# A nanobody interface on a Synechococcaceae VOC family protein

The starting design is a nanobody (VHH) that sits mainly against the strands of its target, a VOC family protein from Synechococcaceae, using all three CDRs and part of its framework. Nothing here rests on measurement: structures and effects on binding are all computed predictions.

Target sequence: MTLGLVSIATPDLSRLQAFYQELLGTGPVAVIPEIYVEFQLSGLRLGLYRSHHPDFVAQPGAISICLQVKSLQAFLQNPSLQGLHLSPERHAEHGKEVDCCDPDGNRIVIHEPSPQFWSWLQHAGEC

Starting nanobody: QVQLVETGGGSVQAGDSLTLSCAASERNSRIYLVGWYRQVPGKEREPVAALQLLIGLANYADSVEGRFTISRDNAKNTMYLRMSSLKPEDTAVYYCAAFEQVTIDTVKQYWGQGTQVTVSS

In silico complex, binder last:
């Protein structure tokens, strides 16, 4: 079993934090104000931080994130997301999805796996 | 249960240096993030520094960048904030914080009681 913590450097932590709080519908689980915040997802920890260190320079737009949810429609009914600019919905055997950008220009895919795929994901860490 | 105790606060003159210590009551290998913040009564908390232990990265608030250094001594189970070129604006109660990964899905936060730093002009 491999566990993940992804930390993303950002030029504007307050802005990016506010976006992910609205998108995920929850506050961060770890906060050092304006320096480091962290959100807990079921299979991934997502850290956001501000850095002037040359080896950890923010690279806006350099990443993409896929958030897998049980229901795309239910996820997008969150009133806080009503102003979010979304792509057209895409369909495939694995499920359906839309995408958007965070304020740093990183691509976010919101994916509803097919029912069989979702059931698998709920049990995949249970060996 | 981790208990955090800050020490090293006091009164100094502008331009002086001071080192704050944050001692943990026991070693906890699940602590992965530590930091400092400060607060002047009646004002919002102000960020100072963070150390991401998993990647060895220290980051600082703009107001203290280049003057303060956060570090950790694993042998003493203690975190430090070395403050140099202190200004009256640095006067505050300084709190340390530590974050423990308790389970795959759960993080627990620990805060110290604070130590007063007063910088006279």
């Amino acid at each position: 079993m491999t566990l993940g913590l992804v930390s993303i450097a950002t030029p504007d932590l307050s802005r990016l934090q506010a976006f992910y709080q609205e998108l995920l519908g929850t506050g961060p689980v770890a906060v050092i104000p304006e320096i480091y915040v962290e959100f807990q997802l079921s299979g991934l920890r997502l850290g956001l931080y501000r850095s002037h260190h040359p080896d950890f320079v923010a690279q806006p737009g350099a990443i993409s994130i896929c958030l897998q949810v049980k229901s795309l429609q239910a996820f997008l009914q969150n009133p806080s997301l009503q102003g979010l600019h979304l792509s057209p919905e895409r369909h495939a055997e694995h499920g359906k999805e839309v995408d958007c950008c965070d304020p740093d220009g990183n691509r976010i895919v919101i994916h509803e796996p097919s029912p069989q795929f979702w059931s698998w994901l709920q049990h995949a860490g249970e060996c | 249960q981790v208990q955090l105790v800050e020490t090293g606060g006091g009164s100094v003159q502008a331009g002086d240096s001071l080192t704050l210590s944050c001692a943990a009551s026991e070693r906890n290998s699940r602590i992965y993030l530590v930091g400092w913040y400060r607060q002047v009564p009646g004002k919002e908390r102000e960020p100072v520094a963070a150390l991401q232990l998993l990647i060895g990265l220290a980051n600082y608030a703009d107001s203290v960048e280049g003057r303060f250094t956060i570090s950790r001594d694993n042998a003493k189970n203690t975190m430090y904030l070395r403050m140099s070129s202190l200004k009256p604006e640095d006067t505050a109660v300084y709190y340390c914080a530590a974050f423990e990964q308790v389970t795959i899905d759960t993080v627990k936060q620990y805060w110290g009681q604070g130590t007063q730093v007063t910088v006279s002009s």

Residues are numbered sequentially along each chain, not by an antibody scheme. Binder L33, A50 and F99 gather around target I32, while framework P47 lies against target P33 and I35. In CDR2, binder Q52 rests on target Y36, binder I55 and L57 meet target F56, and binder N59 hydrogen-bonds to target S51. Charged target residues also have partners: E38 pairs with binder Y32, R45 with binder Q101, and R50 with binder D62.

Each variant is made from, and compared with, the best design so far, called the template.

## CDR2 and CDR3 along the target's strands

Consider the binder mutation I55->Q. It is predicted to hurt binding to the target. In the template, I55 of CDR2 lies against target F56, an aliphatic side chain on an aromatic ring. The variant cannot be placed reliably on the target, so the glutamine's contacts are unknown. Losing a hydrophobic contact may be costly in this setting, and the starting design remains the template.

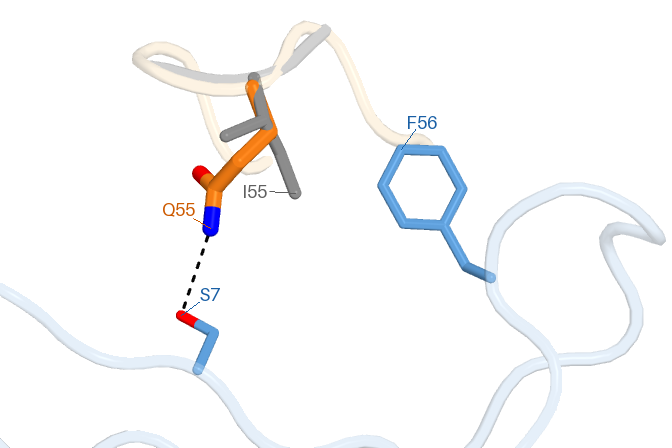
Binder mutation I55->Q, with the old side chain in gray, the new one in orange, and target S7 and F56 in blue. Here and below, any dashes link polar atoms that lie close in one sampled model; a bond that most other predictions lack is treated as absent in the text.

The I55->V + V107->I variant is set against the template, and its predicted binding is inferior. Both mutations preserve hydrophobic character: the first shortens the side chain on target F56, and the second lengthens the CDR3 side chain on target V29. The modelled complex is too uncertain to show new contacts, and the loss cannot be assigned to either mutation.

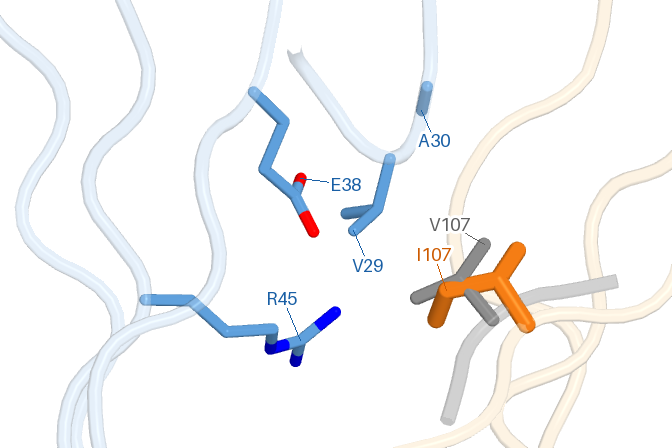
Binder mutation V107->I, shown with target V29, A30, E38 and R45.

Owing to Q52->N, the complex is expected to weaken. Binder Q52 in CDR2 lies against the ring of target Y36. Asparagine keeps the amide but is a methylene shorter, so it may reach that ring less well. This remains an inference, because the variant has no dependable bound structure.

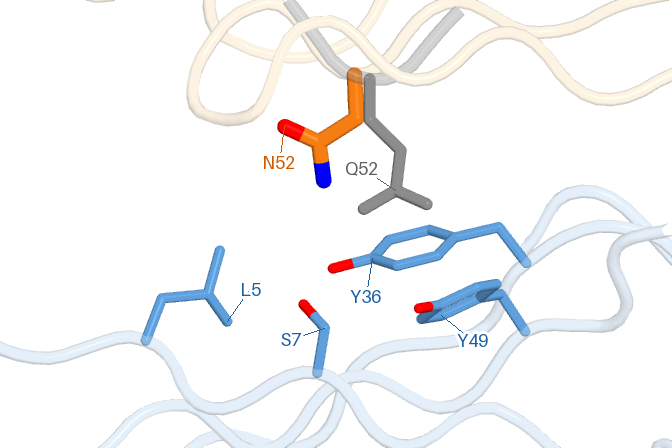
Binder mutation Q52->N, shown with target L5, S7, Y36 and Y49.

Variant V107->A behaves in the prediction as a compromised binder. The branched side chain of binder V107 covers target V29, and alanine offers much less nonpolar surface. Where the alanine sits is unresolved, but reduced packing on this strand is a plausible cause.

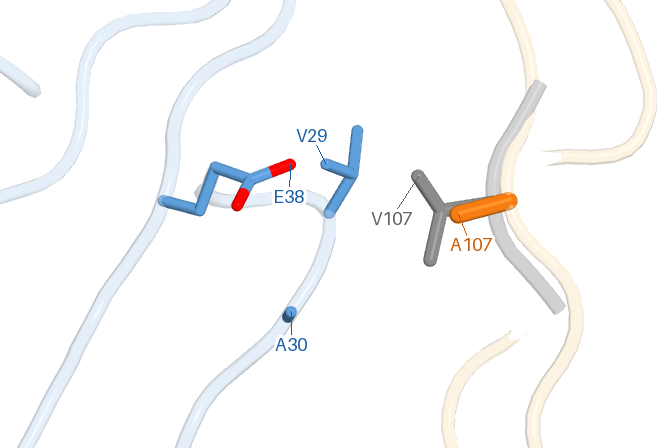
Binder mutation V107->A, shown with target V29, A30 and E38.

The Q101->D variant is built from the same template and is predicted to be the weaker binder. Binder Q101 in CDR3 both hydrogen-bonds to target R45 and lies against it. An acid might seem a natural partner for arginine, yet no trustworthy arrangement of the complex emerges. Aspartate is shorter and lacks the amide's hydrogen-bond donor, and its charge could be unwelcome near target E38.

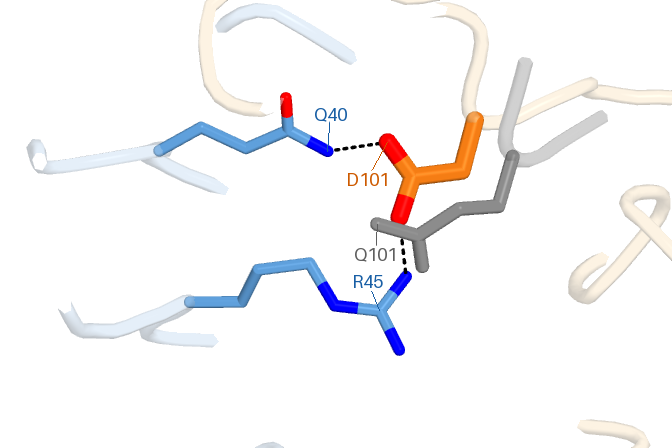
Binder mutation Q101->D, shown with target Q40 and R45.

Consider next Q52->T + D105->M. The pair hurts computed binding. Threonine puts a short, branched side chain where binder Q52 meets target Y36, while methionine replaces a CDR3 aspartate that only grazes target Q40 and L41. Neither new residue can be located with confidence. Lost reach at position 52 would agree with Q52->N, although the two mutations are not separated here.

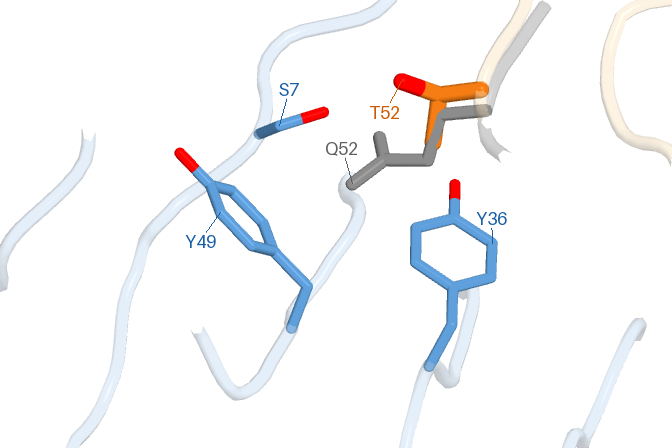
Binder mutation Q52->T, shown with target S7, Y36 and Y49.

When I55->V + L57->D is set against the template, its modelled binding is inferior. Binder L57 nestles among target Y49, H53 and F56, and binder I55 shares the last of these rings. The variant's position on the target is uncertain. A carboxylate is likely to suit this aromatic patch poorly, since it is costly to strip of water, but the shorter side chain at 55 may also contribute.

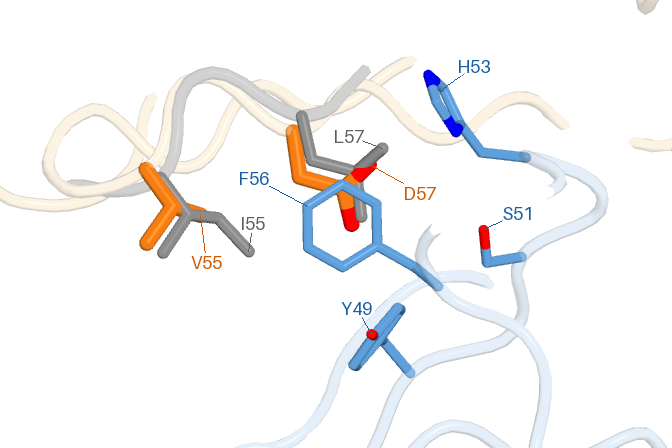
Binder mutations I55->V + L57->D, shown with target Y49, S51, H53 and F56.

## CDR3 beside target Q40 and I32

Owing to D105->G, the predicted complex strengthens. Where the aspartate only brushes target Q40 and L41, the glycine makes a backbone hydrogen bond to Q40. Binder Q101 also gains a hydrogen bond to target Q40, and framework E65 comes to rest on target H52. In exchange, binder Q101 gives up its packing against target R45, and binder I104 leaves target L3.

Glycine has no side chain to accommodate and permits unusual backbone angles, which may let the loop settle against the target strand. This variant becomes the template.

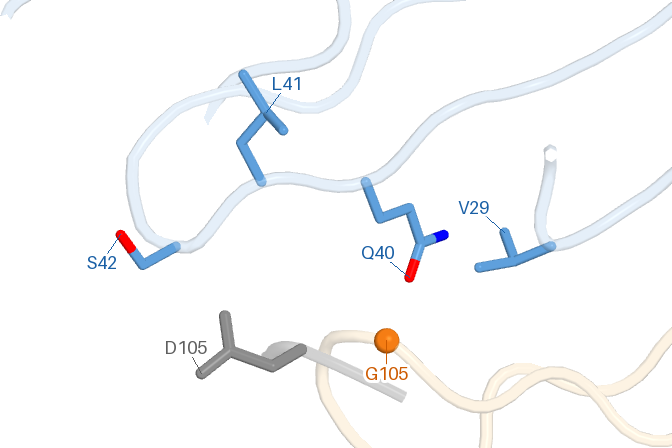
Binder mutation D105->G, shown with target V29, Q40, L41 and S42.

Variant I104->V behaves as a poorer binder in the prediction. In the current template, binder I104 leans on target R45, whose long side chain offers nonpolar surface as well as charge. Valine loses that contact and only skims target Q40 and L41. The extra carbon of isoleucine appears to supply useful reach, and I104 is kept.

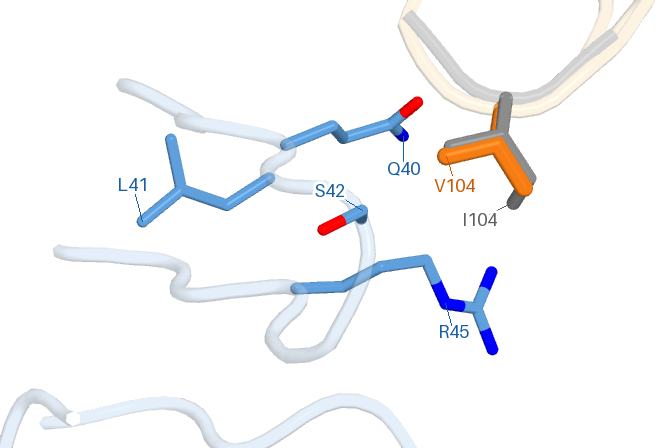
Binder mutation I104->V, shown with target Q40, L41, S42 and R45.

The F99->W variant is built from the template and is computed to be the stronger binder. Binder F99 in CDR3 contacts target A30 and I32, whereas tryptophan retains only I32. Binder A50 also loses its contact with target I32, and binder E65 loses a hydrogen bond to target H52. These changes do not explain the gain, though the broader indole ring may cover the isoleucine better. W99 joins G105 in the template.

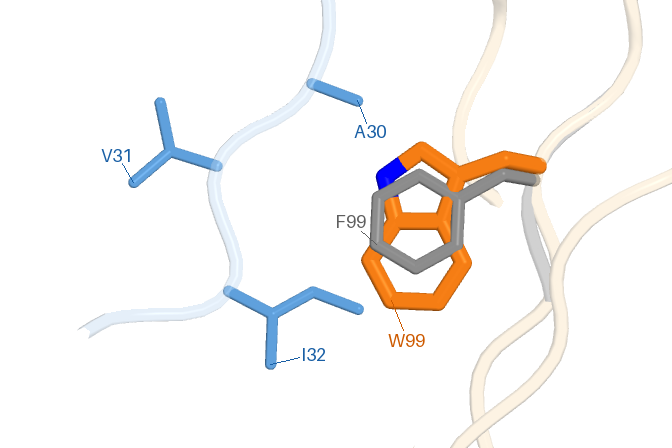
Binder mutation F99->W, shown with target A30, V31 and I32.

## The surfaces around target Y36 and R45

Now take Q52->N + Q101->E. It is predicted to hurt binding severely. Binder N52 keeps only a marginal contact with target Y36, consistent with its shorter reach. Binder E101 lies against target R45 and forms a salt bridge with it, replacing the glutamine's hydrogen bond to target Q40. Elsewhere, binder L54 gains contact with target L5.

A new salt bridge therefore does not guarantee a better design. Q52->N is unfavorable alone in the starting design, but its share of this large loss is unknown. Both glutamines stay.

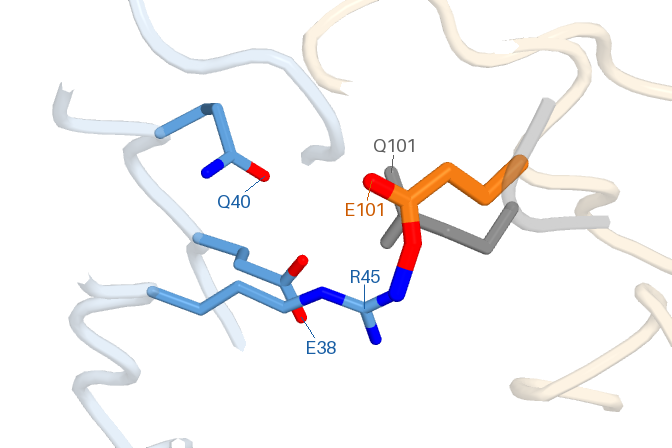
Binder mutation Q101->E, shown with target E38, Q40 and R45.

The I55->Q + N59->L variant is set against the template, and its predicted binding is superior. In this template, binder I55 hardly reaches target F56, and the glutamine instead lies against target L5 and hydrogen-bonds to target S7. Further along CDR2, binder position 59 trades a hydrogen bond to the backbone of target R50 for leucine packing against target I35, Y36 and Y49, a largely nonpolar surface.

I55->Q alone is unfavorable in the starting design, so context seems to matter. The isoleucine may now have less to lose, or the leucine may outweigh a cost at 55. No variant isolates N59->L, and the two mutations enter the template together.

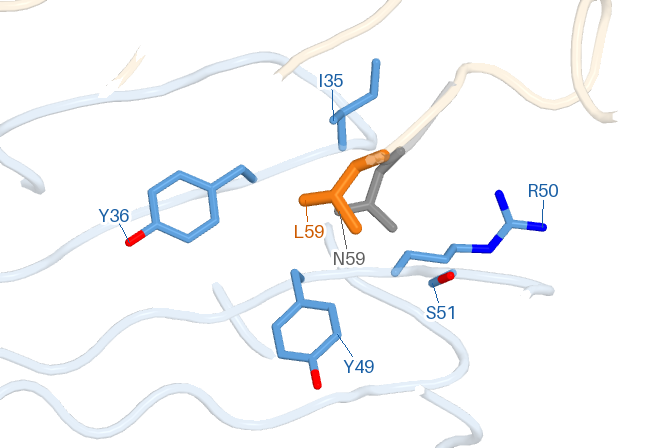
Binder mutation N59->L, shown with target I35, Y36, Y49, R50 and S51.

## The loop glycines and the base of CDR3

Owing to G56->P + G105->Y, the modelled complex weakens. Binder position 56 in CDR2 has no persistent contact with the target as either glycine or proline. In CDR3, tyrosine at 105 rests on target S42 but lacks the glycine's backbone hydrogen bond to target Q40. Binder Q101 switches its hydrogen bond from target Q40 to R45, binder I104 gains a backbone hydrogen bond to target Q40, and binder Q55 loses its packing with target L5.

Both mutations restrict a flexible backbone, so either could reshape its loop unfavorably. Neither is carried forward.

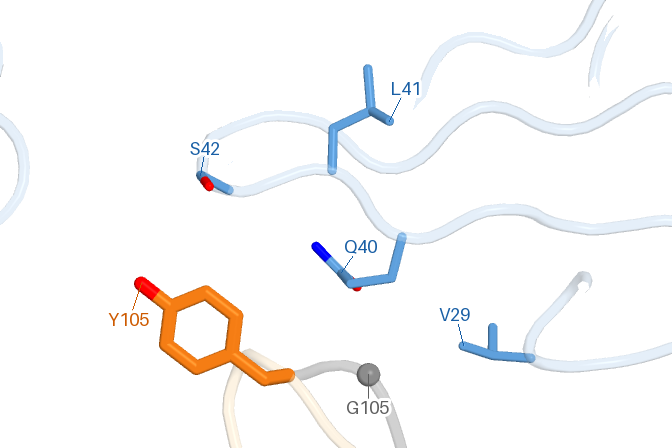
Binder mutation G105->Y, shown with target V29, Q40, L41 and S42.

Variant W99->A is predicted to behave as a compromised binder. The tryptophan covers target I32, while alanine makes no lasting contact with the target. Binder framework residue Y37 also loses its hold on I32. Binder Q101 again moves from target Q40 to R45, and binder I104 settles against target Q40. The large ring thus seems both to bury nonpolar surface and to support the surrounding interface, and W99 is retained.

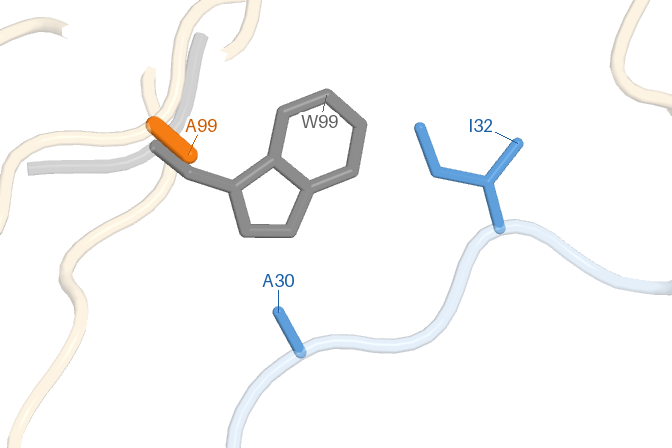
Binder mutation W99->A, shown with target A30 and I32.

The G105->L variant is built from the template and is expected to be the weaker binder. Leucine lies against target Q40, but the backbone hydrogen bond to that residue disappears, and binder Q101 once more exchanges target Q40 for R45. Binder Y37 gains a hydrogen bond to the backbone of target V31, and binder W99 gains contact with target A30, without making up the difference. This single mutation supports the inference that a bulky side chain at 105 disturbs the hydrogen bonding around target Q40. G105 stays.

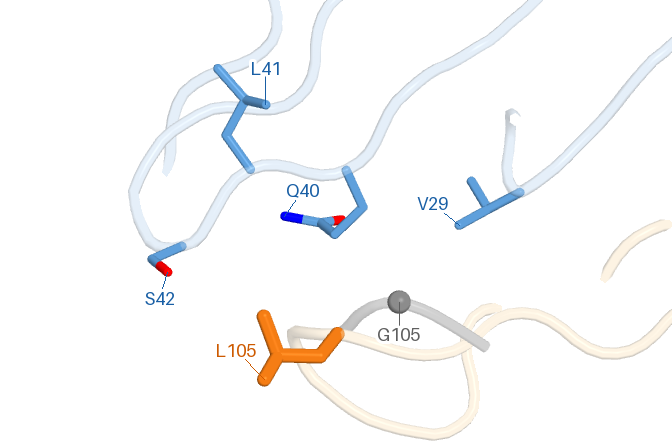
Binder mutation G105->L, shown with target V29, Q40, L41 and S42.

## The interface as a whole

The best design overall carries I55->Q + N59->L + F99->W + D105->G. It is predicted to bind far better than the starting design, and its interface is modelled with confidence.

Final nanobody: QVQLVETGGGSVQAGDSLTLSCAASERNSRIYLVGWYRQVPGKEREPVAALQLLQGLALYADSVEGRFTISRDNAKNTMYLRMSSLKPEDTAVYYCAAWEQVTIGTVKQYWGQGTQVTVSS

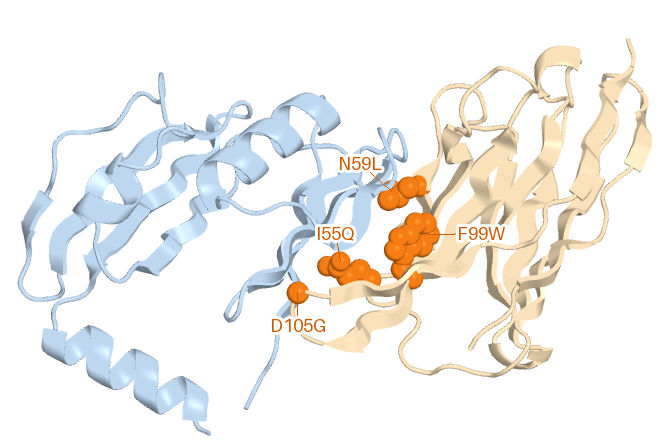
The whole final complex, with the target in pale blue, the binder in pale orange, and side chains that differ from the start as orange spheres.

The predictions favor a binder that covers the target's nonpolar strand surface. Target I32 is enclosed by binder L33, Y37, P47 and W99, with a large aromatic preferred at 99, and valine is favored over alanine at binder 107 against target V29. On the neighboring aromatic patch, the favored design has a full-length glutamine at 52 reaching target Y36, leucine at 57 on target Y49 and F56, and leucine at 59 on target I35, Y36 and Y49. Support for L59 comes only in combination with binder Q55, which meets target L5 and S7.

Among the polar contacts, the predictions favor glycine at binder 105 and glutamine at 101, both hydrogen-bonded to target Q40, with isoleucine kept at 104. The pairings of binder Y32 with target E38 and binder D62 with target R50 appear in both the starting and final designs, although no variant tests them.

The changes to avoid, on these predictions, are shorter side chains at binder 52, 99, 104 and 107, bulk at 105, and aspartate at 101. Glutamate at 101, aspartate at 57 and proline at 56 are also suspect, though each appears only alongside another mutation.